# Fitting an antibody to the helical face of a MarR regulator

A surface that mixes exposed nonpolar side chains with charged groups and backbone carbonyls poses an awkward problem: a binder must cover the greasy parts while compensating the polar groups for any water it displaces. Here that surface belongs to a MarR family transcriptional regulator from Clavibacter, and the binder is an antibody Fv. All structures and binding effects described are computed predictions, not experimental findings.

Target sequence: MSERSQDLLRSHAGALLPAVTRVVVSMYRPHLVPYGLTHPQFLVLLVLELCQPRAVTQIGRSLALTPATLTPMLQRLEALGYISRSRGVPDGRRLAVSLTSTGSALLPDLKQIREHVDQLIGLSPDQRQLLEVAAAGRGNGLQDSTGR

Starting Fv: VH: EVQLQESGPSLVKPSQTLSLTCSVTGDSNPGQAWSWIRKFPGNKLEYMGYINGQEETYYHPSLKSRISITRDTSKNQYYLQLNSVTTEDTATYYCARYGLDYWGQGTSVTVSS VL: DIVLTQSPATLSVTPGDSVSLSCRASQSVYNFLHWYQQKSHESPRLLIKYANKLMSGIPSRFSGSGSGTDFTLSINSVETEDFGMYFCQQSYLMPFTFGGGTKLEIK

The predicted pose of the binder on its target:
């Protein structure tokens, strides 16, 4: 049969969830490209709007990303003029990340994009809760393994 | 305050290249995207395209073979080039911030032999 | 391309009247619909963004409503400075497109 039949054989969780993620990210892309943003960079800006300044590790925990993955994203956001990174005055070991005035000026448009894509995905409350439970189960398992 | 001003020739001959400059003051954000729009006689507006902070461009499909949008970040200037113009390209040309919240005054361009 | 159809083409009113201008999209643009005013020899001025969000500095007599394919710009108690052209514009899909305009003129 066709190559499409072989693609259907990949309809297991390990293939399905990344495919769904790629589809969701593709819904953002047309709206983010004019700002020079990738989807993860867009999420960084939304996290900072909720609470700033934030340490890189705090941003990483919010987005389930390591500092090593985050650092290049933050460098690009800083080059675009959307964020600044500074060391704390009494303790220079931690970089604090904040929105610039330029980055803050984007937030009304970025929140419209988020709201729109959320509506396109259209998760019911039950579906959203199932995904949240699955994500929390992974976090709980990791926490248990380190607690001893 | 953000201010935009278009400059360039007001008369261009058919088959030549139209070149316009948008000069921006009051917004030096390197990540900002900028747009070109034109208004034909009869009040019909057409979105022509944009260039973003990473110099990625979008062009209206009907113009894609003839249009080029570029930028010079050090001068905070944005450029429109439209090749092989015809009388149908006669319009008032505007530059605007991508969100179309700030517009230049517009420059009237006539394509005539 | 998404076609935006504005009606009426011309609206003649007396200052103090309240008016509504219509914009219909050929397909859903969700809330990615914006309203502009353009007076003679001036550039367009953004009044309403995302269907109903009034821009800073725009008088509160202007309001917007609608979603999907049907949108309305309302002016409560028209003032003499409000006469001119009004355009809708969608930003849901490229290319961005504009309506043909409604001319608001004195009766």
């Amino acid at each position: 049969m066709s190559e499409r039949s072989q693609d259907l054989l990949r309809s297991h969780a390990g293939a399905l969830l990344p495919a769904v993620t790629r589809v969701v990210v593709s819904m953002y892309r047309p709206h983010l490209v004019p700002y020079g943003l990738t989807h993860p960079q867009f999420l960084v800006l939304l996290v900072l709007e909720l609470c700033q300044p934030r340490a890189v590790t705090q941003i990483g925990r919010s987005l389930a990303l390591t500092p090593a993955t985050l650092t290049p994203m933050l460098q690009r956001l800083e080059a675009l003029g959307y964020i600044s990174r500074s060391r704390g005055v009494p303790d220079g070991r931690r970089l604090a990340v904040s929105l610039t005035s330029t980055g803050s000026a984007l937030l009304p448009d970025l929140k419209q994009i988020r709201e729109h894509v959320d509506q396109l995905i259209g998760l019911s409350p039950d579906q959203r809760q199932l995904l949240e439970v699955a994500a929390a189960g992974r976090g709980n398992g990791l926490q248990d393994s380190t607690g001893r | 305050e953000v201010q935009l001003q278009e400059s360039g020739p007001s008369l261009v001959k058919p088959s030549q290249t139209l070149s316009l400059t948008c000069s921006v003051t009051g917004d030096s954000n390197p990540g900002q995207a900028w747009s070109w729009i034109r208004k034909f006689p009869g009040n019909k507006l057409e979105y022509m395209g944009y260039i973003n902070g990473q110099e990625e461009t979008y062009y209206h499909p009907s113009l894609k073979s003839r249009i080029s949008i570029t930028r010079d970040t050090s001068k905070n200037q944005y450029y429109l080039q439209l090749n092989s113009v015809t009388t149908e390209d006669t319009a008032t040309y505007y530059c605007a911030r991508y969100g179309l919240d700030y517009w230049g005054q517009g420059t009237s361009v006539t394509v005539s032999s | 391309d998404i076609v935006l159809t504005q009606s009426p083409a011309t609206l003649s009113v007396t200052p103090g009247d309240s008016v509504s201008l219509s914009c219909r999209a050929s397909q859903s643009v969700y809330n990615f619909l914006h309203w502009y005013q353009q007076k003679s020899h001036e550039s367009p001025r953004l009044l309403i963004k995302y269907a109903n969000k009034l821009m800073s500095g725009i008088p509160s007599r202007f309001s917007g409503s609608g979603s999907g394919t049907d949108f309305t710009l309302s002016i409560n108690s028209v003032e003499t400075e409000d006469f001119g052209m009004y355009f809708c514009q969608q930003s849901y899909l490229m290319p961005f497109t504009f309506g043909g305009g409604t001319k608001l003129e004195i009766k």

Binder residues carry H: or L: for the heavy or light chain, and target residues have no prefix. Numbering is sequential along each chain and follows no antibody scheme.

## Design 1: H:N52E

H:Asn52, in CDR-H2, hydrogen-bonds to the backbone of Val33 and rests against Pro34. With glutamate here, computed binding is far weaker than for the starting design. No reliable pose emerges. A likely reason is that asparagine can donate a hydrogen bond to a backbone carbonyl, whereas the longer, charged glutamate cannot.

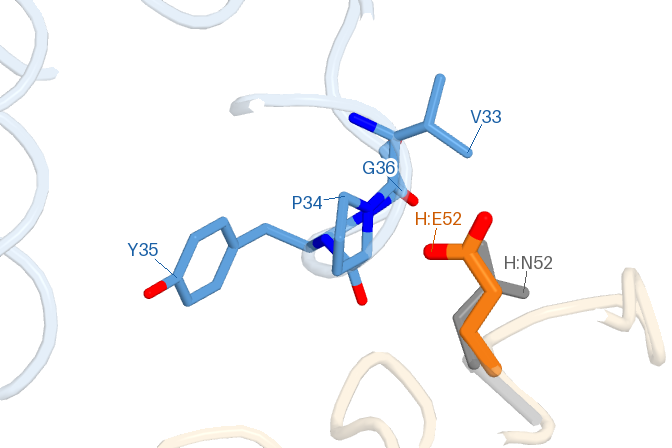
H:N52E laid onto the earlier pose near Val33 and Pro34, with the old side chain gray, the new one orange and target residues blue. Throughout, dashed lines are the polar contacts of just the one model drawn; the description keeps to bonds found in a majority of the models.

## Design 2: L:Y92F

L:Tyr92, in CDR-L3, lies against His31 and His116. If it becomes phenylalanine, engagement is expected to be severely impaired. The complex can no longer be placed with confidence. Only a hydroxyl has gone, and the original contacts do not explain so large a loss.

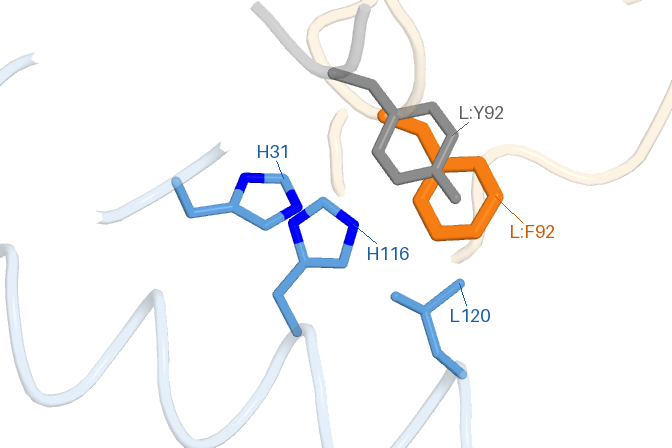
L:Y92F with the target's His31, His116 and Leu120.

## Design 3: H:N52L

Leucine roughly matches the shape of H:Asn52, which touches Pro34 and bonds to the Val33 backbone. Following this edit, predicted binding is greatly reduced, with no convincing bound arrangement. Since leucine is neutral, the common fault with glutamate is probably loss of the amide.

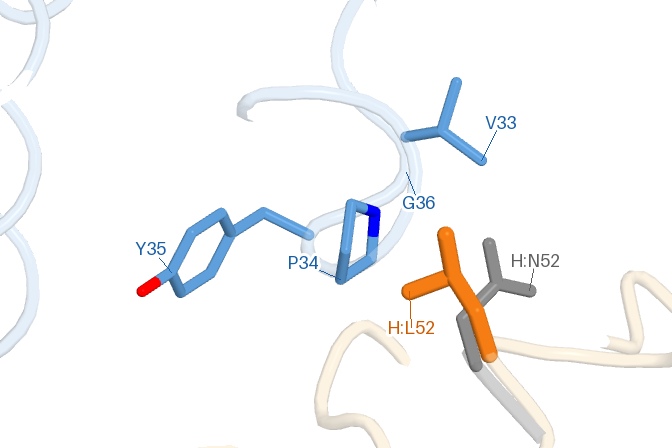
H:N52L laid onto the earlier pose beside Val33, Pro34, Tyr35 and Gly36.

## Design 4: H:N52T and H:E56V

Threonine replaces H:Asn52 at Val33 and Pro34, while valine replaces H:Glu56, which only grazes Val33. Relative to the starting design, modelled binding deteriorates sharply, and the pose is uncertain. Threonine can donate a hydrogen bond but may be too short to reach, although the valine could also contribute.

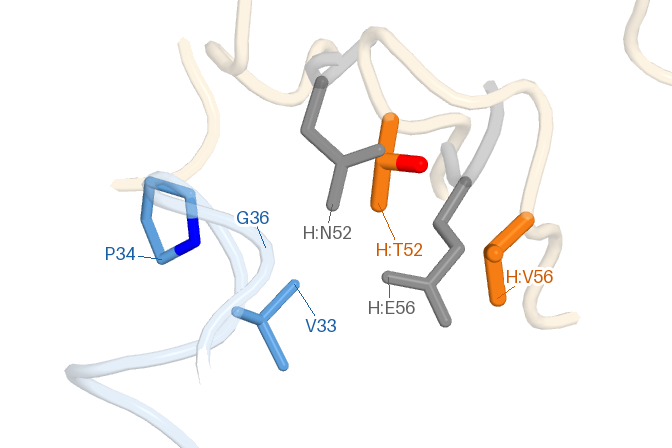
H:N52T and H:E56V near Val33, Pro34 and Gly36.

## Design 5: H:Y50F and L:N31S

H:Tyr50 in CDR-H2 sits against Pro34, and L:Asn31 in CDR-L1 hydrogen-bonds to Gln112. Computed binding for the pair is tighter, so both edits are carried forward in the best design so far.

H:Phe50 keeps the proline contact. L:Ser31 scarcely reaches Gln112, but neighbouring L:Phe32 now leans on it. A ring without a hydroxyl may suit the nonpolar proline, or the smaller serine may let its loop settle; this design alone cannot separate the two.

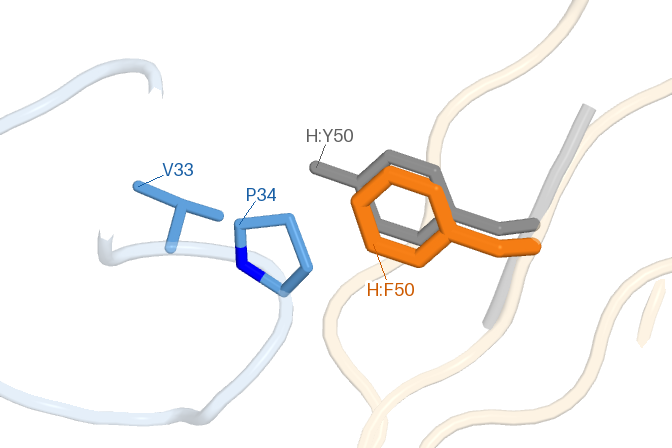
H:Y50F beside Val33 and Pro34.

## Design 6: L:Y30N

L:Tyr30, in CDR-L1, covers His116 and Leu120, a helical turn apart. If the binder takes on asparagine here, its predicted engagement is much poorer than that of design 5.

L:Asn30 finds a hydrogen bond to Gln119, and H:Ala33 gains contact with Pro34, while L:Phe32 and L:Tyr92 come away from His31. A small amide's hydrogen bond probably cannot repay the loss of a broad ring against the helix.

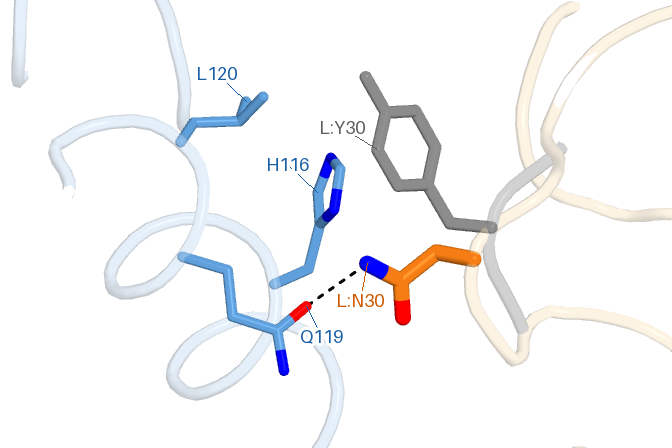
L:Y30N with His116, Gln119 and Leu120.

## Design 7: H:N52T and L:Y30R

These edits alter both the H:Asn52 bond to Val33 and the L:Tyr30 cover over His116 and Leu120. After them, modelled binding is greatly reduced, and no dependable pose remains. Both positions have already looked sensitive, so either edit could be responsible.

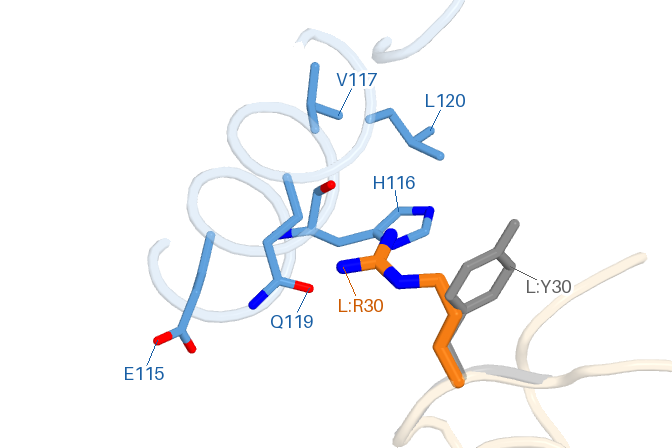
L:Y30R laid onto the earlier pose near His116, Gln119 and Leu120.

## Design 8: L:S31N

L:Ser31, which just brushes Gln112, reverts to asparagine. Relative to the best design so far, predicted binding is about unchanged, and serine stays.

The hydrogen bond to Gln112 returns as the L:Phe32 contact with it disappears, apparently an even trade. This design differs from the start only by H:Y50F, which points to that edit as the source of the gain in design 5.

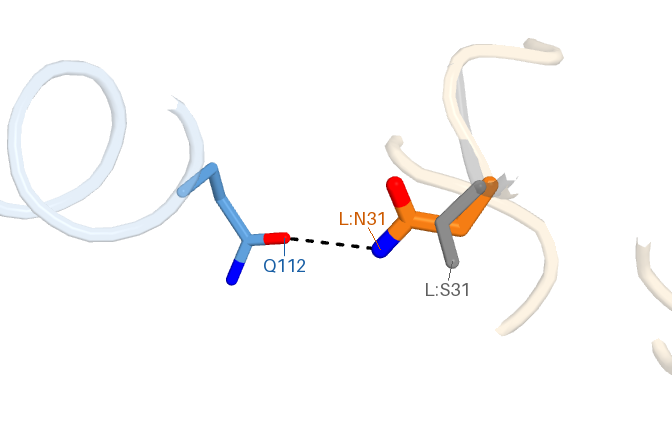
L:S31N next to Gln112.

## Design 9: H:A33W and L:F32N

H:Ala33 in CDR-H1 lightly touches Pro34, while L:Phe32 nestles among His31, Gln112 and His116. Computed binding with both edits is far weaker, and the Fv finds no settled position. Tryptophan may crowd the proline, and asparagine gives up a broad aromatic surface, but their effects cannot be separated.

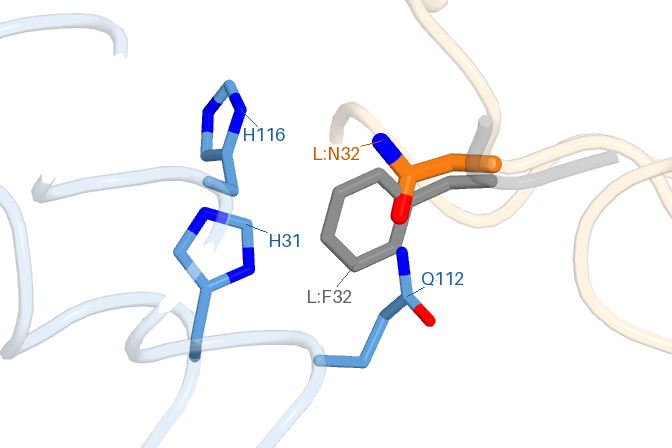
L:F32N laid onto the earlier pose among His31, Gln112 and His116.

## Design 10: H:G31R and L:Y50F

The backbone of H:Gly31, in CDR-H1, hydrogen-bonds to the Leu80 backbone and to Tyr82. L:Tyr50, in CDR-L2, hydrogen-bonds to Asp109 and lies against it and Gln112. If both are replaced, engagement is expected to suffer badly.

No trustworthy pose results. Arginine might obstruct the close backbone approach that glycine allows, and phenylalanine lacks the hydroxyl for Asp109. Either could account for the loss.

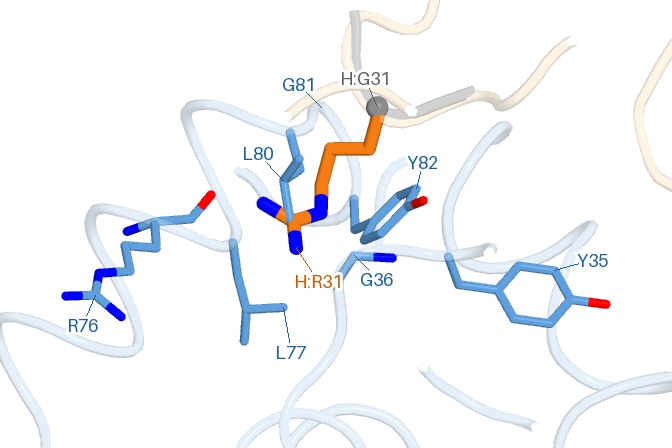
H:G31R laid onto the earlier pose near Leu80, Gly81 and Tyr82.

## Design 11: H:Q54I

H:Gln54, in CDR-H2, rests on Gly36 and Leu80. Following its change to isoleucine, predicted binding is enhanced, and this becomes the best design so far.

H:Ile54 meets Gly36 and Arg76, and H:Phe50 now reaches Val33 too. Glutamine makes no hydrogen bond to the target here, so a nonpolar side chain plausibly supplies the packing at a lower cost in displaced water.

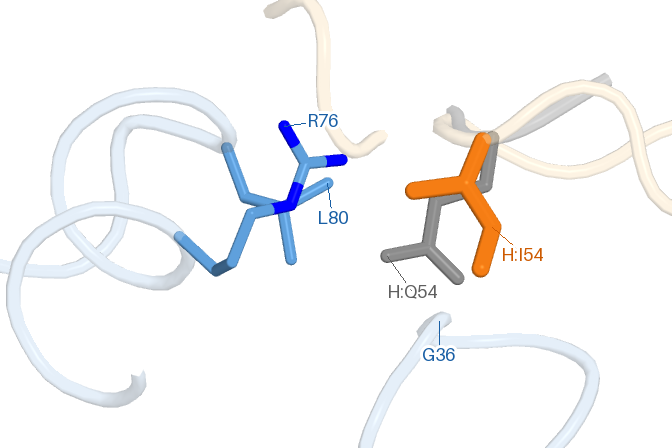
H:Q54I with Gly36, Arg76 and Leu80.

## Design 12: L:S31Y

In the model of design 11, L:Ser31 hydrogen-bonds to Gln112. Relative to that design, predicted binding deteriorates with tyrosine, so serine is retained. The ring makes only glancing contact with Gln112. Serine and asparagine can each bond to this glutamine, whereas tyrosine probably carries its hydroxyl too far out.

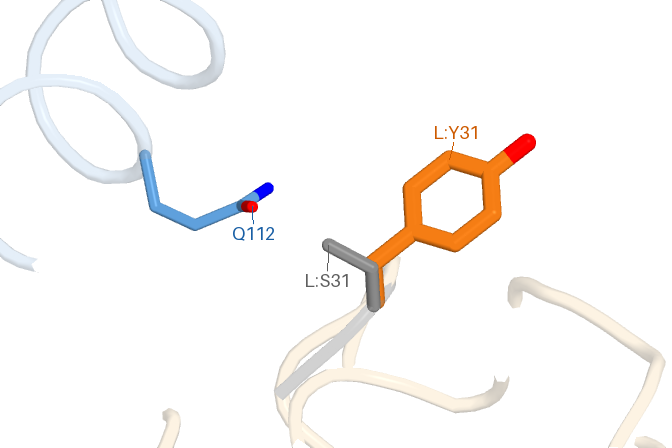
L:S31Y next to Gln112.

## Design 13: H:G53P and L:Y92K

H:Gly53 in CDR-H2 skims Leu80, and L:Tyr92 contacts His31 and His116. For this pair, computed binding is far weaker, without a well-defined complex. Proline could distort the loop beside H:Asn52, and lysine could bury an unpaired charge, though neither is tested alone.

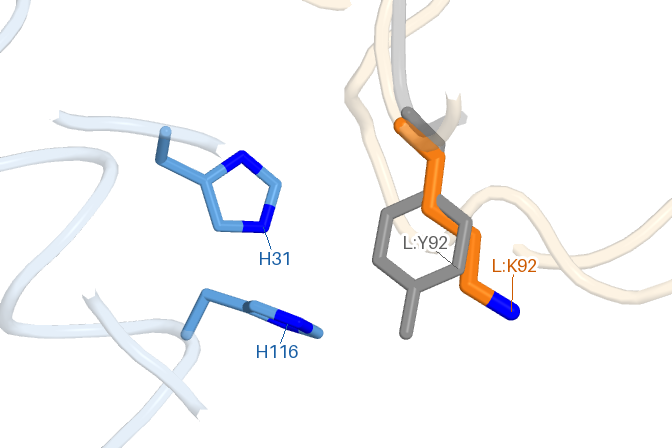
L:Y92K laid onto the earlier pose beside His31 and His116.

## Design 14: L:Y50R

L:Tyr50 offers its hydroxyl to Asp109 and its ring to Asp109 and Gln112. If arginine takes its place, engagement is predicted to be severely impaired. The model yields no credible pose. A salt bridge might seem available, but framework residue L:Lys49 already pairs with Asp109, so arginine may crowd like charges together while sacrificing the ring.

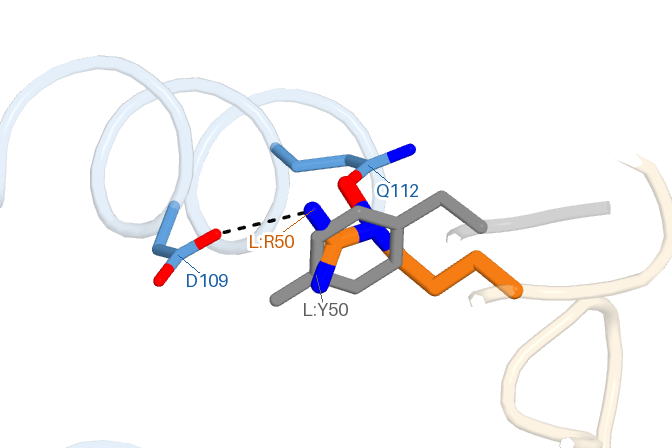
L:Y50R with Asp109 and Gln112.

## Design 15: L:Y92I

Isoleucine replaces the L:Tyr92 ring that lies against His31 and His116. Following this edit, modelled binding is enhanced over design 11, and the edit is kept.

L:Ile92 holds on to His116 but not His31. Its compact, branched shape may fit better against the helix. Hydrophobicity alone cannot be the answer, given how phenylalanine fares in the starting design, and the contacts leave the gain unexplained.

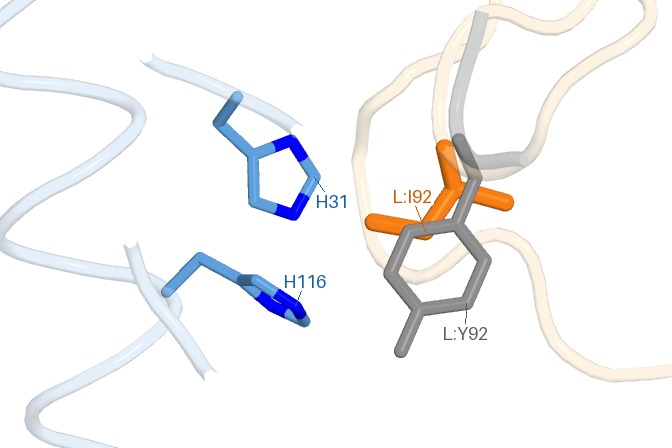
L:Y92I beside His31 and His116.

## H:Y50F, H:Q54I, L:N31S and L:Y92I together

Design 15 is the best overall, with a confidently modelled interface and predicted binding far better than at the start.

Final Fv: VH: EVQLQESGPSLVKPSQTLSLTCSVTGDSNPGQAWSWIRKFPGNKLEYMGFINGIEETYYHPSLKSRISITRDTSKNQYYLQLNSVTTEDTATYYCARYGLDYWGQGTSVTVSS VL: DIVLTQSPATLSVTPGDSVSLSCRASQSVYSFLHWYQQKSHESPRLLIKYANKLMSGIPSRFSGSGSGTDFTLSINSVETEDFGMYFCQQSILMPFTFGGGTKLEIK

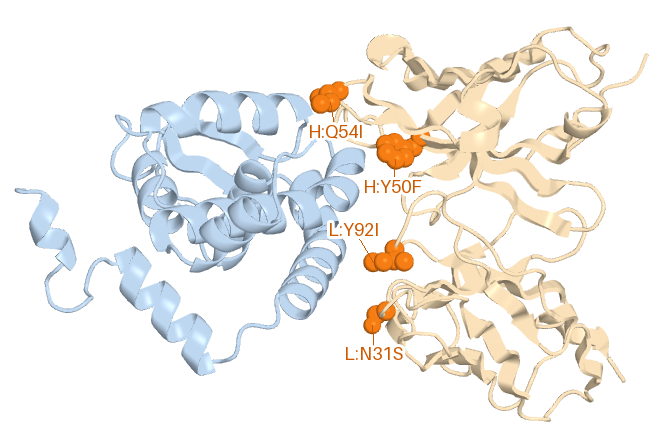
The final complex, with the target pale blue, the binder pale orange and side chains that differ from the start as orange spheres.

On the heavy chain, the predictions favor precise backbone recognition surrounded by nonpolar packing. That means keeping the H:Asn52 amide at Val33, H:Gly31 against Leu80 and Tyr82, and phenylalanine at H:50 over Val33 and Pro34. Isoleucine is preferred to glutamine at H:54, although it is not among the final model's main contacts. H:Asn29, H:Pro30 and H:Tyr98 also line the interface but remain untested.

On the light chain, they favor aromatic cover from L:Tyr30 and probably L:Phe32 along the His116 helix, with L:Tyr50 beside the salt bridge from L:Lys49 to Asp109. A small polar residue suits L:31, and isoleucine does best of those tried at L:92. They argue against replacing H:Asn52, trading the L:Tyr30 ring for a small polar group, putting a bulky ring at L:31, or placing arginine at L:50 simply because an aspartate lies opposite.